Researcher: The target is a DUF4219 domain-containing protein from Acer.

Target sequence: MSGNGGNGGGHEGASSTRPPLLTGLNYSQWKGKMESYICQIHDRAWMAVEDGYDLPMMTPASGGEDVLKPKAQWNAQEFEASKWNRKAMHAIMCAMDENQYKLIQNTQIAKVAWDILQVAHEGTEVVKESKLQVLLNSI

Starting minibinder: NYYRIIEAFKRILKSLGVPPGRYREYIQQLYQIARALDRAKDEEDREDYLRQILLLFAILLDAIIRALRQ

The predicted pose of the binder on its target:
Amino acid sequence: MSGNGGNGGGHEGASSTRPPLLTGLNYSQWKGKMESYICQIHDRAWMAVEDGYDLPMMTPASGGEDVLKPKAQWNAQEFEASKWNRKAMHAIMCAMDENQYKLIQNTQIAKVAWDILQVAHEGTEVVKESKLQVLLNSI
Amino acid sequence: NYYRIIEAFKRILKSLGVPPGRYREYIQQLYQIARALDRAKDEEDREDYLRQILLLFAILLDAIIRALRQ
Repeated sequence: MSGNGGNGGGHEGASSTRPPLLTGLNYSQWKGKMESYICQIHDRAWMAVEDGYDLPMMTPASGGEDVLKPKAQWNAQEFEASKWNRKAMHAIMCAMDENQYKLIQNTQIAKVAWDILQVAHEGTEVVKESKLQVLLNSI
Repeated sequence: NYYRIIEAFKRILKSLGVPPGRYREYIQQLYQIARALDRAKDEEDREDYLRQILLLFAILLDAIIRALRQ
């Protein structure tokens, strides 16, 4: 990543970074390129994918289940975390065809979107372990 | 009823000692998508929401199975 003062059109980073395109056939290759792409935007955007992001919640005065905190009540830290999650989500959504987009179009948490794509393309860890065991037993 | 299934996943994960930080994000998204499914009018949208819910259930089921192997 390089950025030397100034702004405006023709900024160096913009010309050298286009998101990869996820199709039904290239997930493994896309995953590595996508991690690089998001890191190049900002390390904190990648942290939102890797470490997660919690939607701001509040407990009603009457008790019961937590509800979404209205944005009017968010503090600066909540806005900042939301910003990096939103940038990561936007990058992921811009990096895929329509069929892949449909898998995640209603998720708001970048880690959740990332994990949905992994399960859709590679299965869960339990499934992967079972396939490895079957292969090992067949040798 | 998807809401009851979501609550069952929460109870099972909690009873198995899985820290909330390992499943909280998926639960949050499940509730939001389930509410979107309830409001959906378009059958194609309903199919998409259901697919998303099932993938999230697979993630949570994997966490349960891994916790049971401990």

Modeller: All structures here are computed, and each outcome reflects how a prediction model rates the variant's interface, not a measurement.

Researcher: What does Q32Y/D48E do? Binder Q32, in helix 2, grazes target L55, L68 and Q108, while D48, in helix 3, hydrogen-bonds to target Q105.

Modeller: It is predicted to bind more weakly, so the starting design remains the running best. Y32 rests against target N106, but E48 loses the hydrogen bond and only brushes target L103. The longer acid may fit poorly, though either replacement could be responsible.

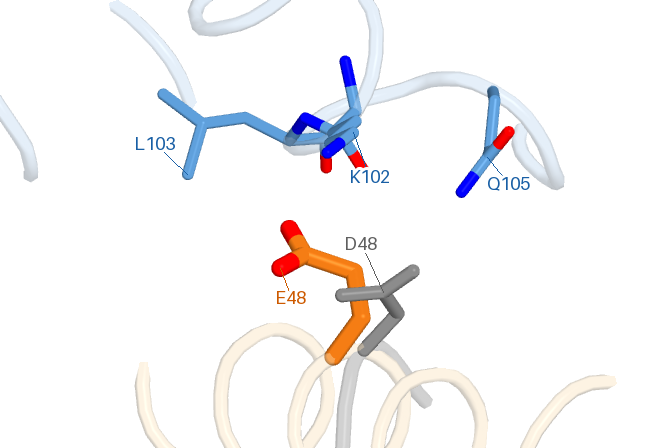
D48E beside target K102, L103 and Q105, with the old side chain gray, the new one orange and target residues blue. Throughout, dashed lines are the polar contacts of just the one model drawn; the discussion ignores those that don't recur across predictions.

Researcher: And L56E/R69L, both in helix 3? Binder L56 packs against target I116, and R69 forms a salt bridge with target E129.

Modeller: The variant ranks far worse, and the model cannot place it reliably. Burying a charge against isoleucine is a plausible cause, although the salt bridge is removed too.

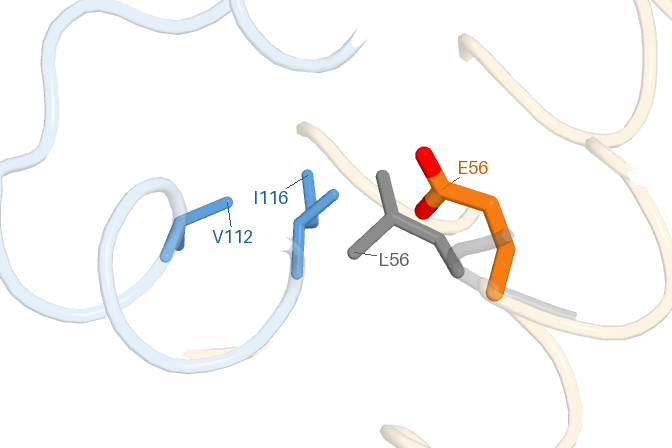
L56E with target V112 and I116.

Researcher: What about E25P in helix 2? Binder E25 lies against target I109, close to the negatively charged target D54.

Modeller: The modelled interaction gets stronger, making this the running best. Proline keeps the I109 contact, and binder Q32 gains a hydrogen bond to the backbone of target N106. Removing the repulsion between two acids probably helps, and proline's rigidity may contribute.

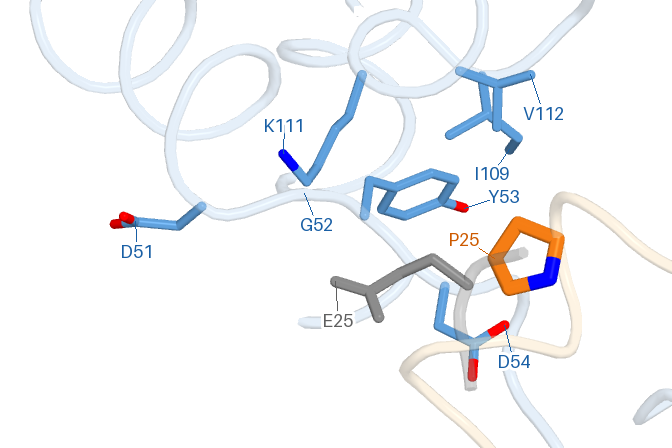
E25P among target residues including D54, I109 and V112.

Researcher: How does Y26K fare? Binder Y26, in helix 2, packs against target V112 and D115 and hydrogen-bonds to D115.

Modeller: It is far less likely to bind, by the model, which finds no dependable arrangement. Lysine could in principle pair with D115, but that apparently cannot replace a broad ring that covers the surface while positioning a hydroxyl.

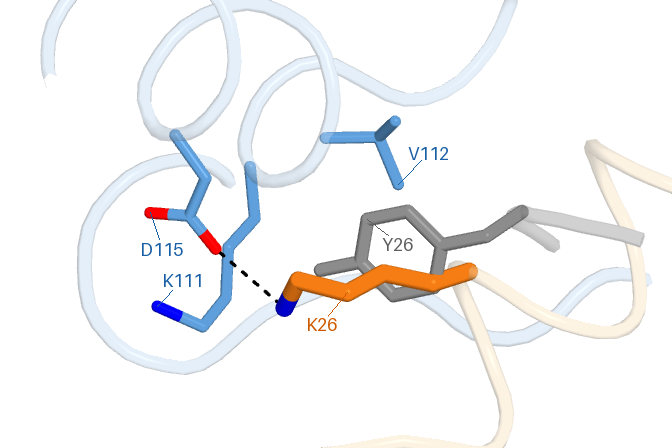
Y26K with target K111, V112 and D115.

Researcher: Take Q52W in helix 3. Binder Q52 hydrogen-bonds to the backbone of target K102 and sits against target L103.

Modeller: That is predicted to bind much more weakly. Tryptophan lies against target N106 instead, and binder R24, Q29 and Q32 each lose a contact. The bulky ring seems to sacrifice the backbone bond and disturb how helix 2 sits.

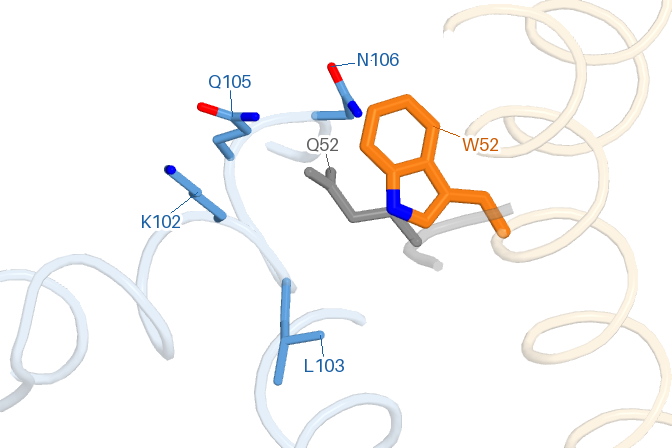
Q52W with target K102, L103, Q105 and N106.

Researcher: What of K14T? Binder K14, in helix 1, has no consistent contact with the target.

Modeller: The ranking hardly moves, and the E25P design stays the running best. Threonine makes no consistent contact either, as expected away from the interface. The salt bridge from binder R24 to target D54 disappears without evident cost.

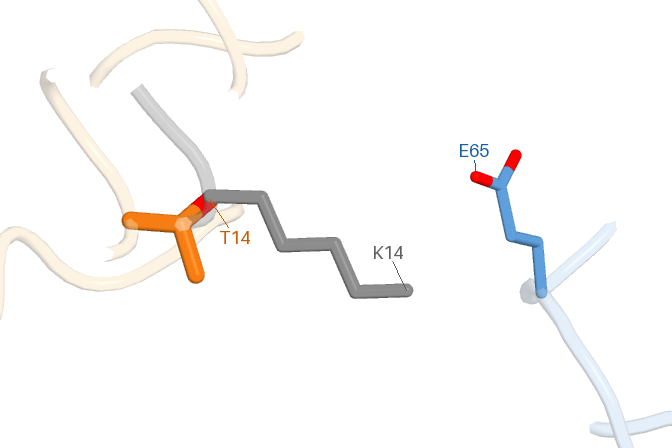
K14T with target E65.

Researcher: Consider I59R/R69Y. Binder I59, in helix 3, packs against target D115, I116 and V119, and R69 pairs with target E129.

Modeller: This variant is far inferior by the score. R59 forms a salt bridge with D115 and still touches V119, but loses I116, while Y69 finds no lasting partner. The new charge pair may be poor compensation for hydrophobic packing, though the two replacements cannot be separated.

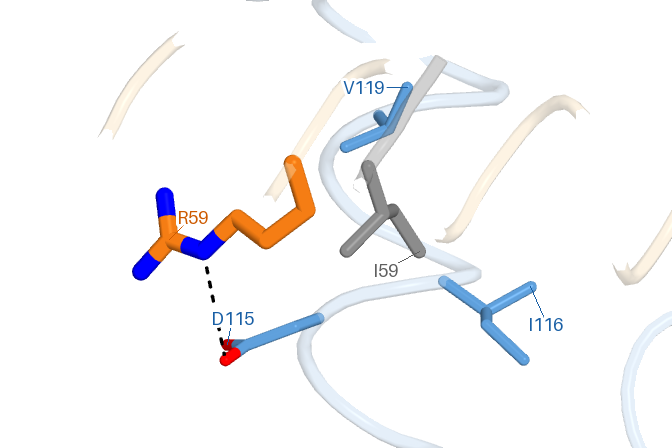
I59R with target D115, I116 and V119.

Researcher: What happens with D62K? Binder D62, in helix 3, touches target T124 and V126 and hydrogen-bonds to the V126 backbone.

Modeller: Predicted binding is essentially unchanged, and the replacement is not kept. Lysine shifts to target V127, binder I65 leaves V126, and the salt bridges of binder R24 and R69 drop out. This end of helix 3 appears able to rearrange cheaply.

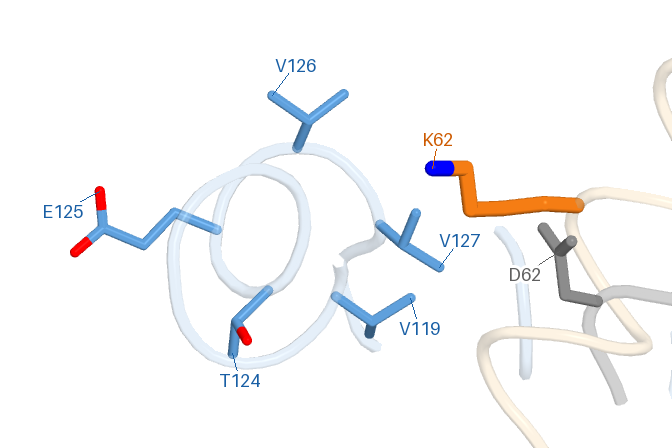
D62K with target residues including T124, V126 and V127.

Researcher: And R51W/R69D, both in helix 3? Binder R51 leans on target L103, and R69 has its salt bridge to target E129.

Modeller: It ranks about level, so the running best stands. W51 only skims L103, and D69 has no regular contact. That suggests the E129 bridge is dispensable, pointing to L56E and I59R as the likelier causes of those earlier losses.

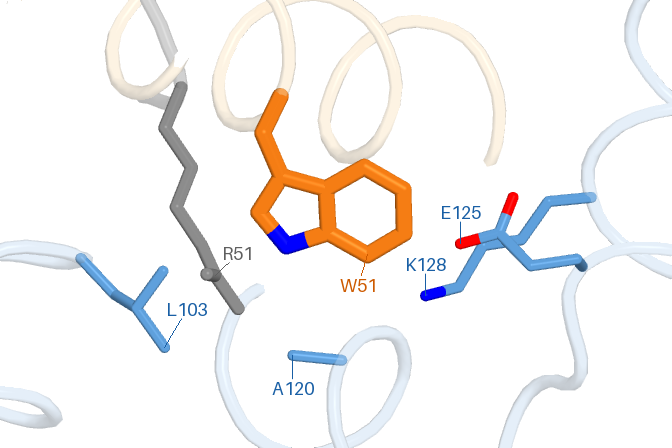
R51W with target L103, A120, E125 and K128.

Researcher: How about R24L/E44T? Binder R24, in helix 2, pairs with target D54 and packs against target M57. Binder E44, in helix 3, just reaches target K102.

Modeller: The modelled interaction gets much weaker. L24 scarcely meets M57, T44 has no stable contact, and binder Q29 and Q32 lose contacts with target V112 and N106, respectively. Binder D48 gains a salt bridge to K102 and Q29 a hydrogen bond to target T107, without rescuing it. Other variants lose the D54 bridge harmlessly, so reduced packing or the change at position 44 may matter.

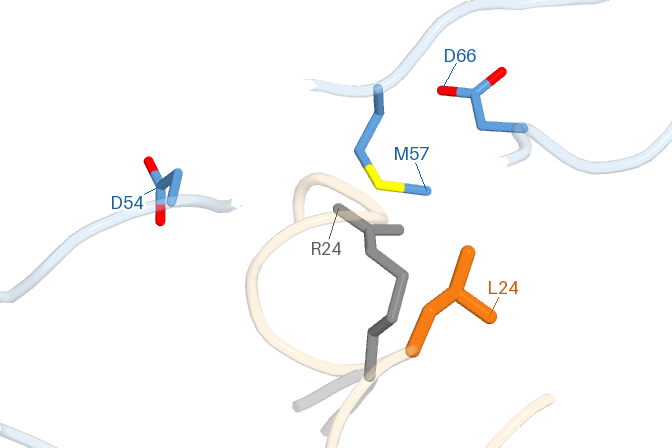
R24L with target D54, M57 and D66.

Researcher: What comes of D48N/L61E, both in helix 3? Binder D48 now only grazes target K102, and L61 has no steady partner on the target.

Modeller: It is predicted to bind more tightly, and both replacements join the running best. N48 packs against K102 and hydrogen-bonds to its backbone, while E61 makes no consistent contact. An amide can donate a hydrogen bond to a backbone carbonyl, which a charged aspartate cannot. That is a plausible explanation, but N48 is not tested alone.

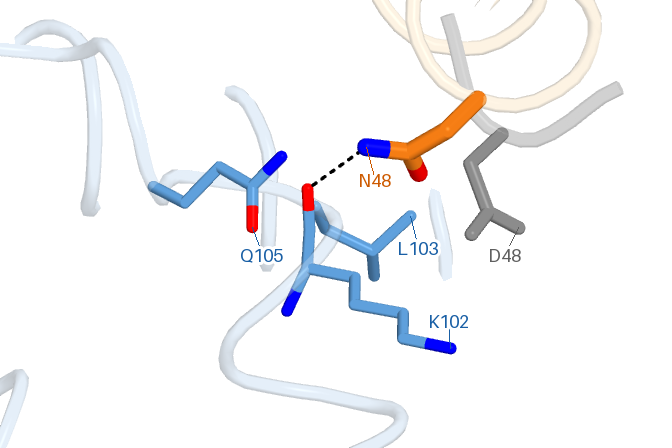
D48N with target K102, L103 and Q105.

Researcher: What does Q32M do? In the running best, binder Q32 hydrogen-bonds to the backbone of target N106.

Modeller: The model sees no real difference, and glutamine stays. Methionine rests against N106, so either packing substitutes for the bond or the bond contributes little.

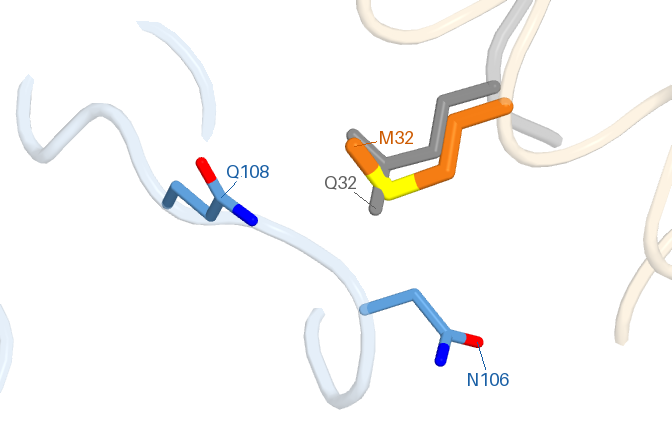
Q32M with target N106 and Q108.

Researcher: And Q32N, which shortens the binder side chain making that same bond to target N106?

Modeller: It ranks about the same and is not kept. Asparagine holds no lasting target contact, which suggests that position 32 adds little to the interface.

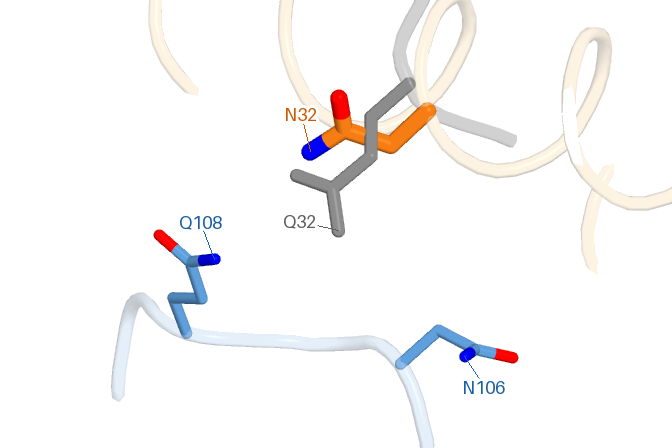
Q32N with target N106 and Q108.

Researcher: Take Q52Y/R66L, both in helix 3. Binder Q52 bonds to the target K102 backbone and touches target L103, while R66 brushes target E125 and V126.

Modeller: By the model, it is much less likely to bind. Y52 packs against target N106, T107 and I116 and hydrogen-bonds to T107, and L66 sits on V126. However, binder Q29, Q32 and N48 all lose their hydrogen bonds to the target backbone. As with tryptophan, a ring at position 52 appears to disrupt its surroundings despite making contacts of its own.

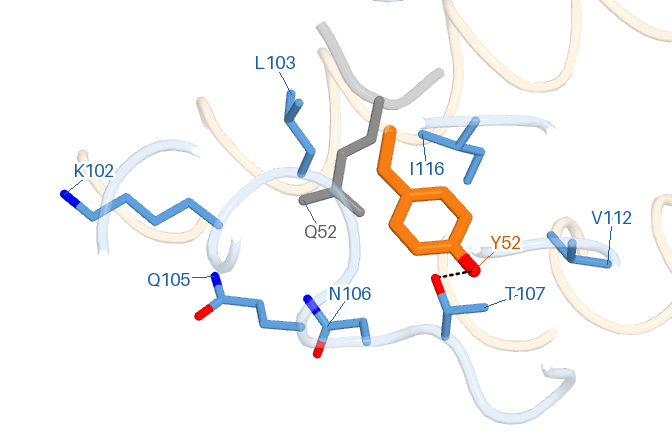
Q52Y with target residues including K102, N106, T107 and I116.

Researcher: What about A58M/R66L? Binder A58, in helix 3, lightly touches target V119 and T124, and R66 lightly touches target E125 and V126.

Modeller: The modelled interaction holds steady, and neither replacement is kept. M58 packs against V119 and T124, L66 against V126, and binder D62 gains a hydrogen bond to T124. The contacts do not explain the absence of a gain. Since R66L is tolerated here, Q52Y probably causes the preceding loss.

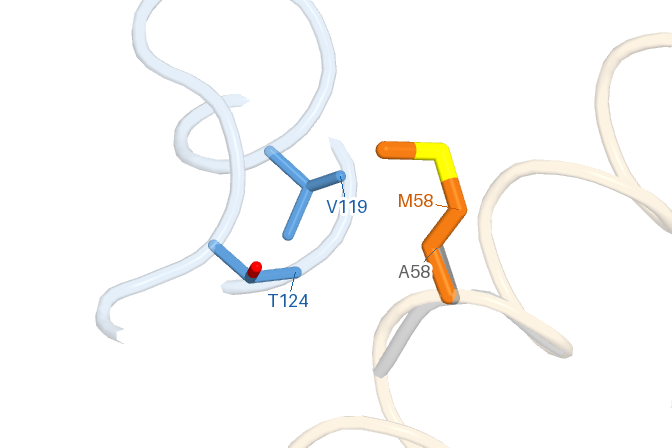
A58M with target V119 and T124.

Researcher: How does Y26D/R69I fare? Binder Y26 lies against target V112 and D115, hydrogen-bonding to the latter, and R69 pairs with target E129.

Modeller: It ranks far worse, with no trustworthy placement on the target. Aspartate removes the ring and would put a negative charge near D115. Because lysine also does badly at position 26, losing tyrosine is the likely common cause.

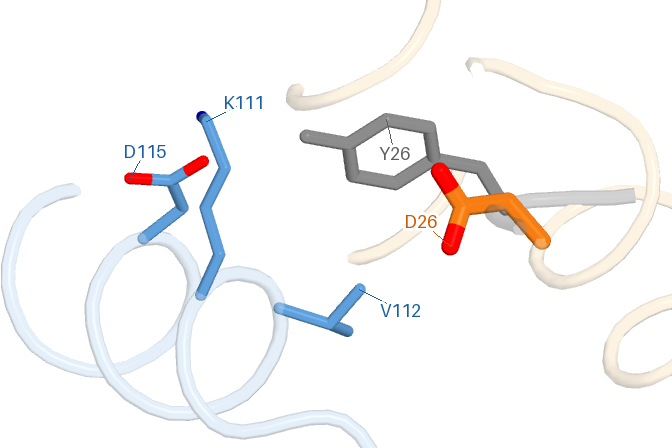
Y26D with target K111, V112 and D115.

Researcher: Consider Q29E/I59M. Binder Q29, in helix 2, hydrogen-bonds to the target N106 backbone and packs against target T107 and V112. Binder I59 contacts target D115, I116 and V119.

Modeller: This is inferior by the score, so the running best is unchanged. E29 bonds instead to the backbone of target Q108 and I109, packing against both as well as T107 and V112. M59 keeps the same partners, and binder Y49 gains contacts with target Q105 and N106, but binder N48 loses its bond to target K102. That loss or the added charge may matter, though the contacts give no clear answer.

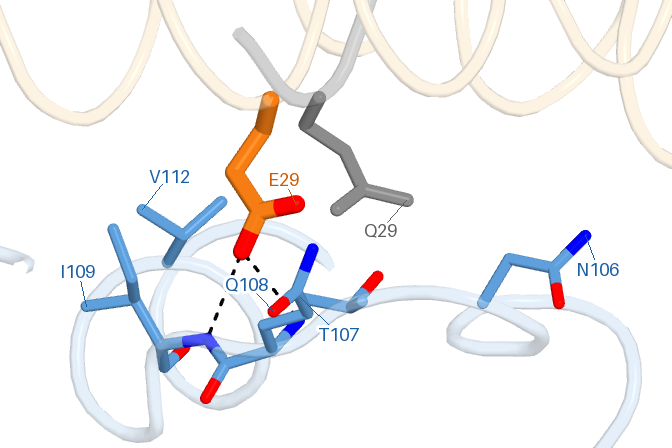
Q29E with target N106, T107, Q108, I109 and V112.

Researcher: And Q28M/I65Q? Binder Q28, in helix 2, skims target L55, M57 and L68. Binder I65, in helix 3, packs against target V126.

Modeller: The variant is more likely to bind, by the model, and becomes the running best. M28 settles against L68, Q65 keeps the V126 contact, and binder R24 gains packing against target D54. Methionine plausibly suits these nonpolar loop residues better than an amide does, though the credit belongs to the pair.

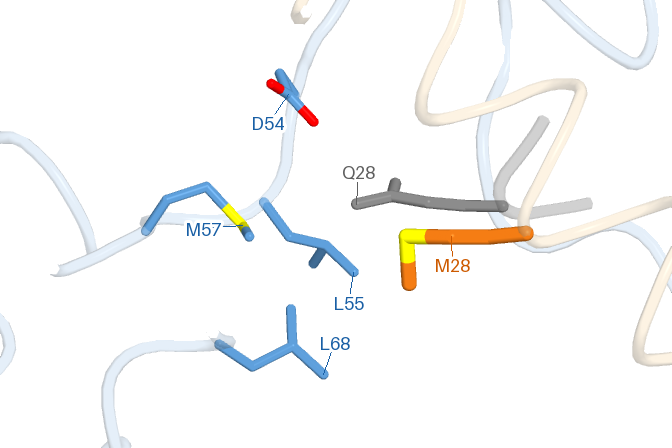
Q28M with target D54, L55, M57 and L68.

Researcher: Which design is best overall?

Modeller: That one, carrying E25P, Q28M, D48N, L61E and I65Q. It ranks far better than the starting design, and its interface is predicted with confidence.

Final sequence: NYYRIIEAFKRILKSLGVPPGRYRPYIMQLYQIARALDRAKDEEDRENYLRQILLLFAILEDAIQRALRQ

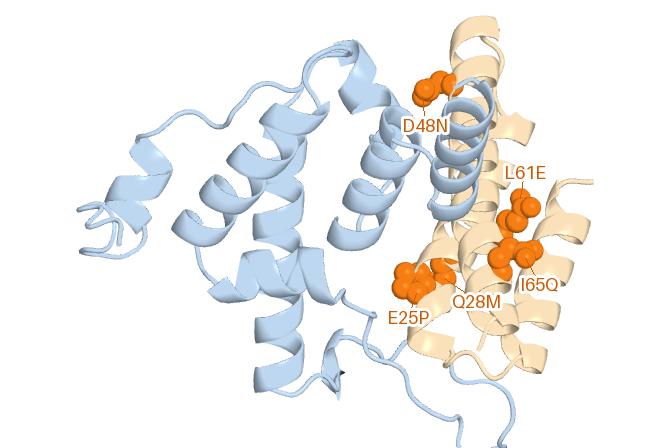
The final complex, with the target pale blue, the binder pale orange and side chains that differ from the start as orange spheres.

Researcher: What does this target want from a binder?

Modeller: The predictions favor a nonpolar center, with binder L55, L56 and I59 covering target I116, V119 and A120, and binder Y26 lying on target V112 while hydrogen-bonding to target D115. Beside it, they favor amides at binder positions 29, 48 and 52, which bond to the target backbone at N106 and K102.

Along helix 2, the preferred design has an uncharged proline at 25 against target I109, methionine at 28 against target L68, and arginine at 24 reaching target D54 and M57. It also keeps binder E44 paired with target K102. Binder positions 14, 32 and 62 tolerate the replacements tried, as do 51, 58, 66 and 69 within paired changes.

The model argues against replacing binder Y26 with a charged residue, putting an aromatic ring at 52, or leaving an acid at 25 near target D54. Charges at 56 and 59 also look unfavorable, though that evidence comes only from paired replacements.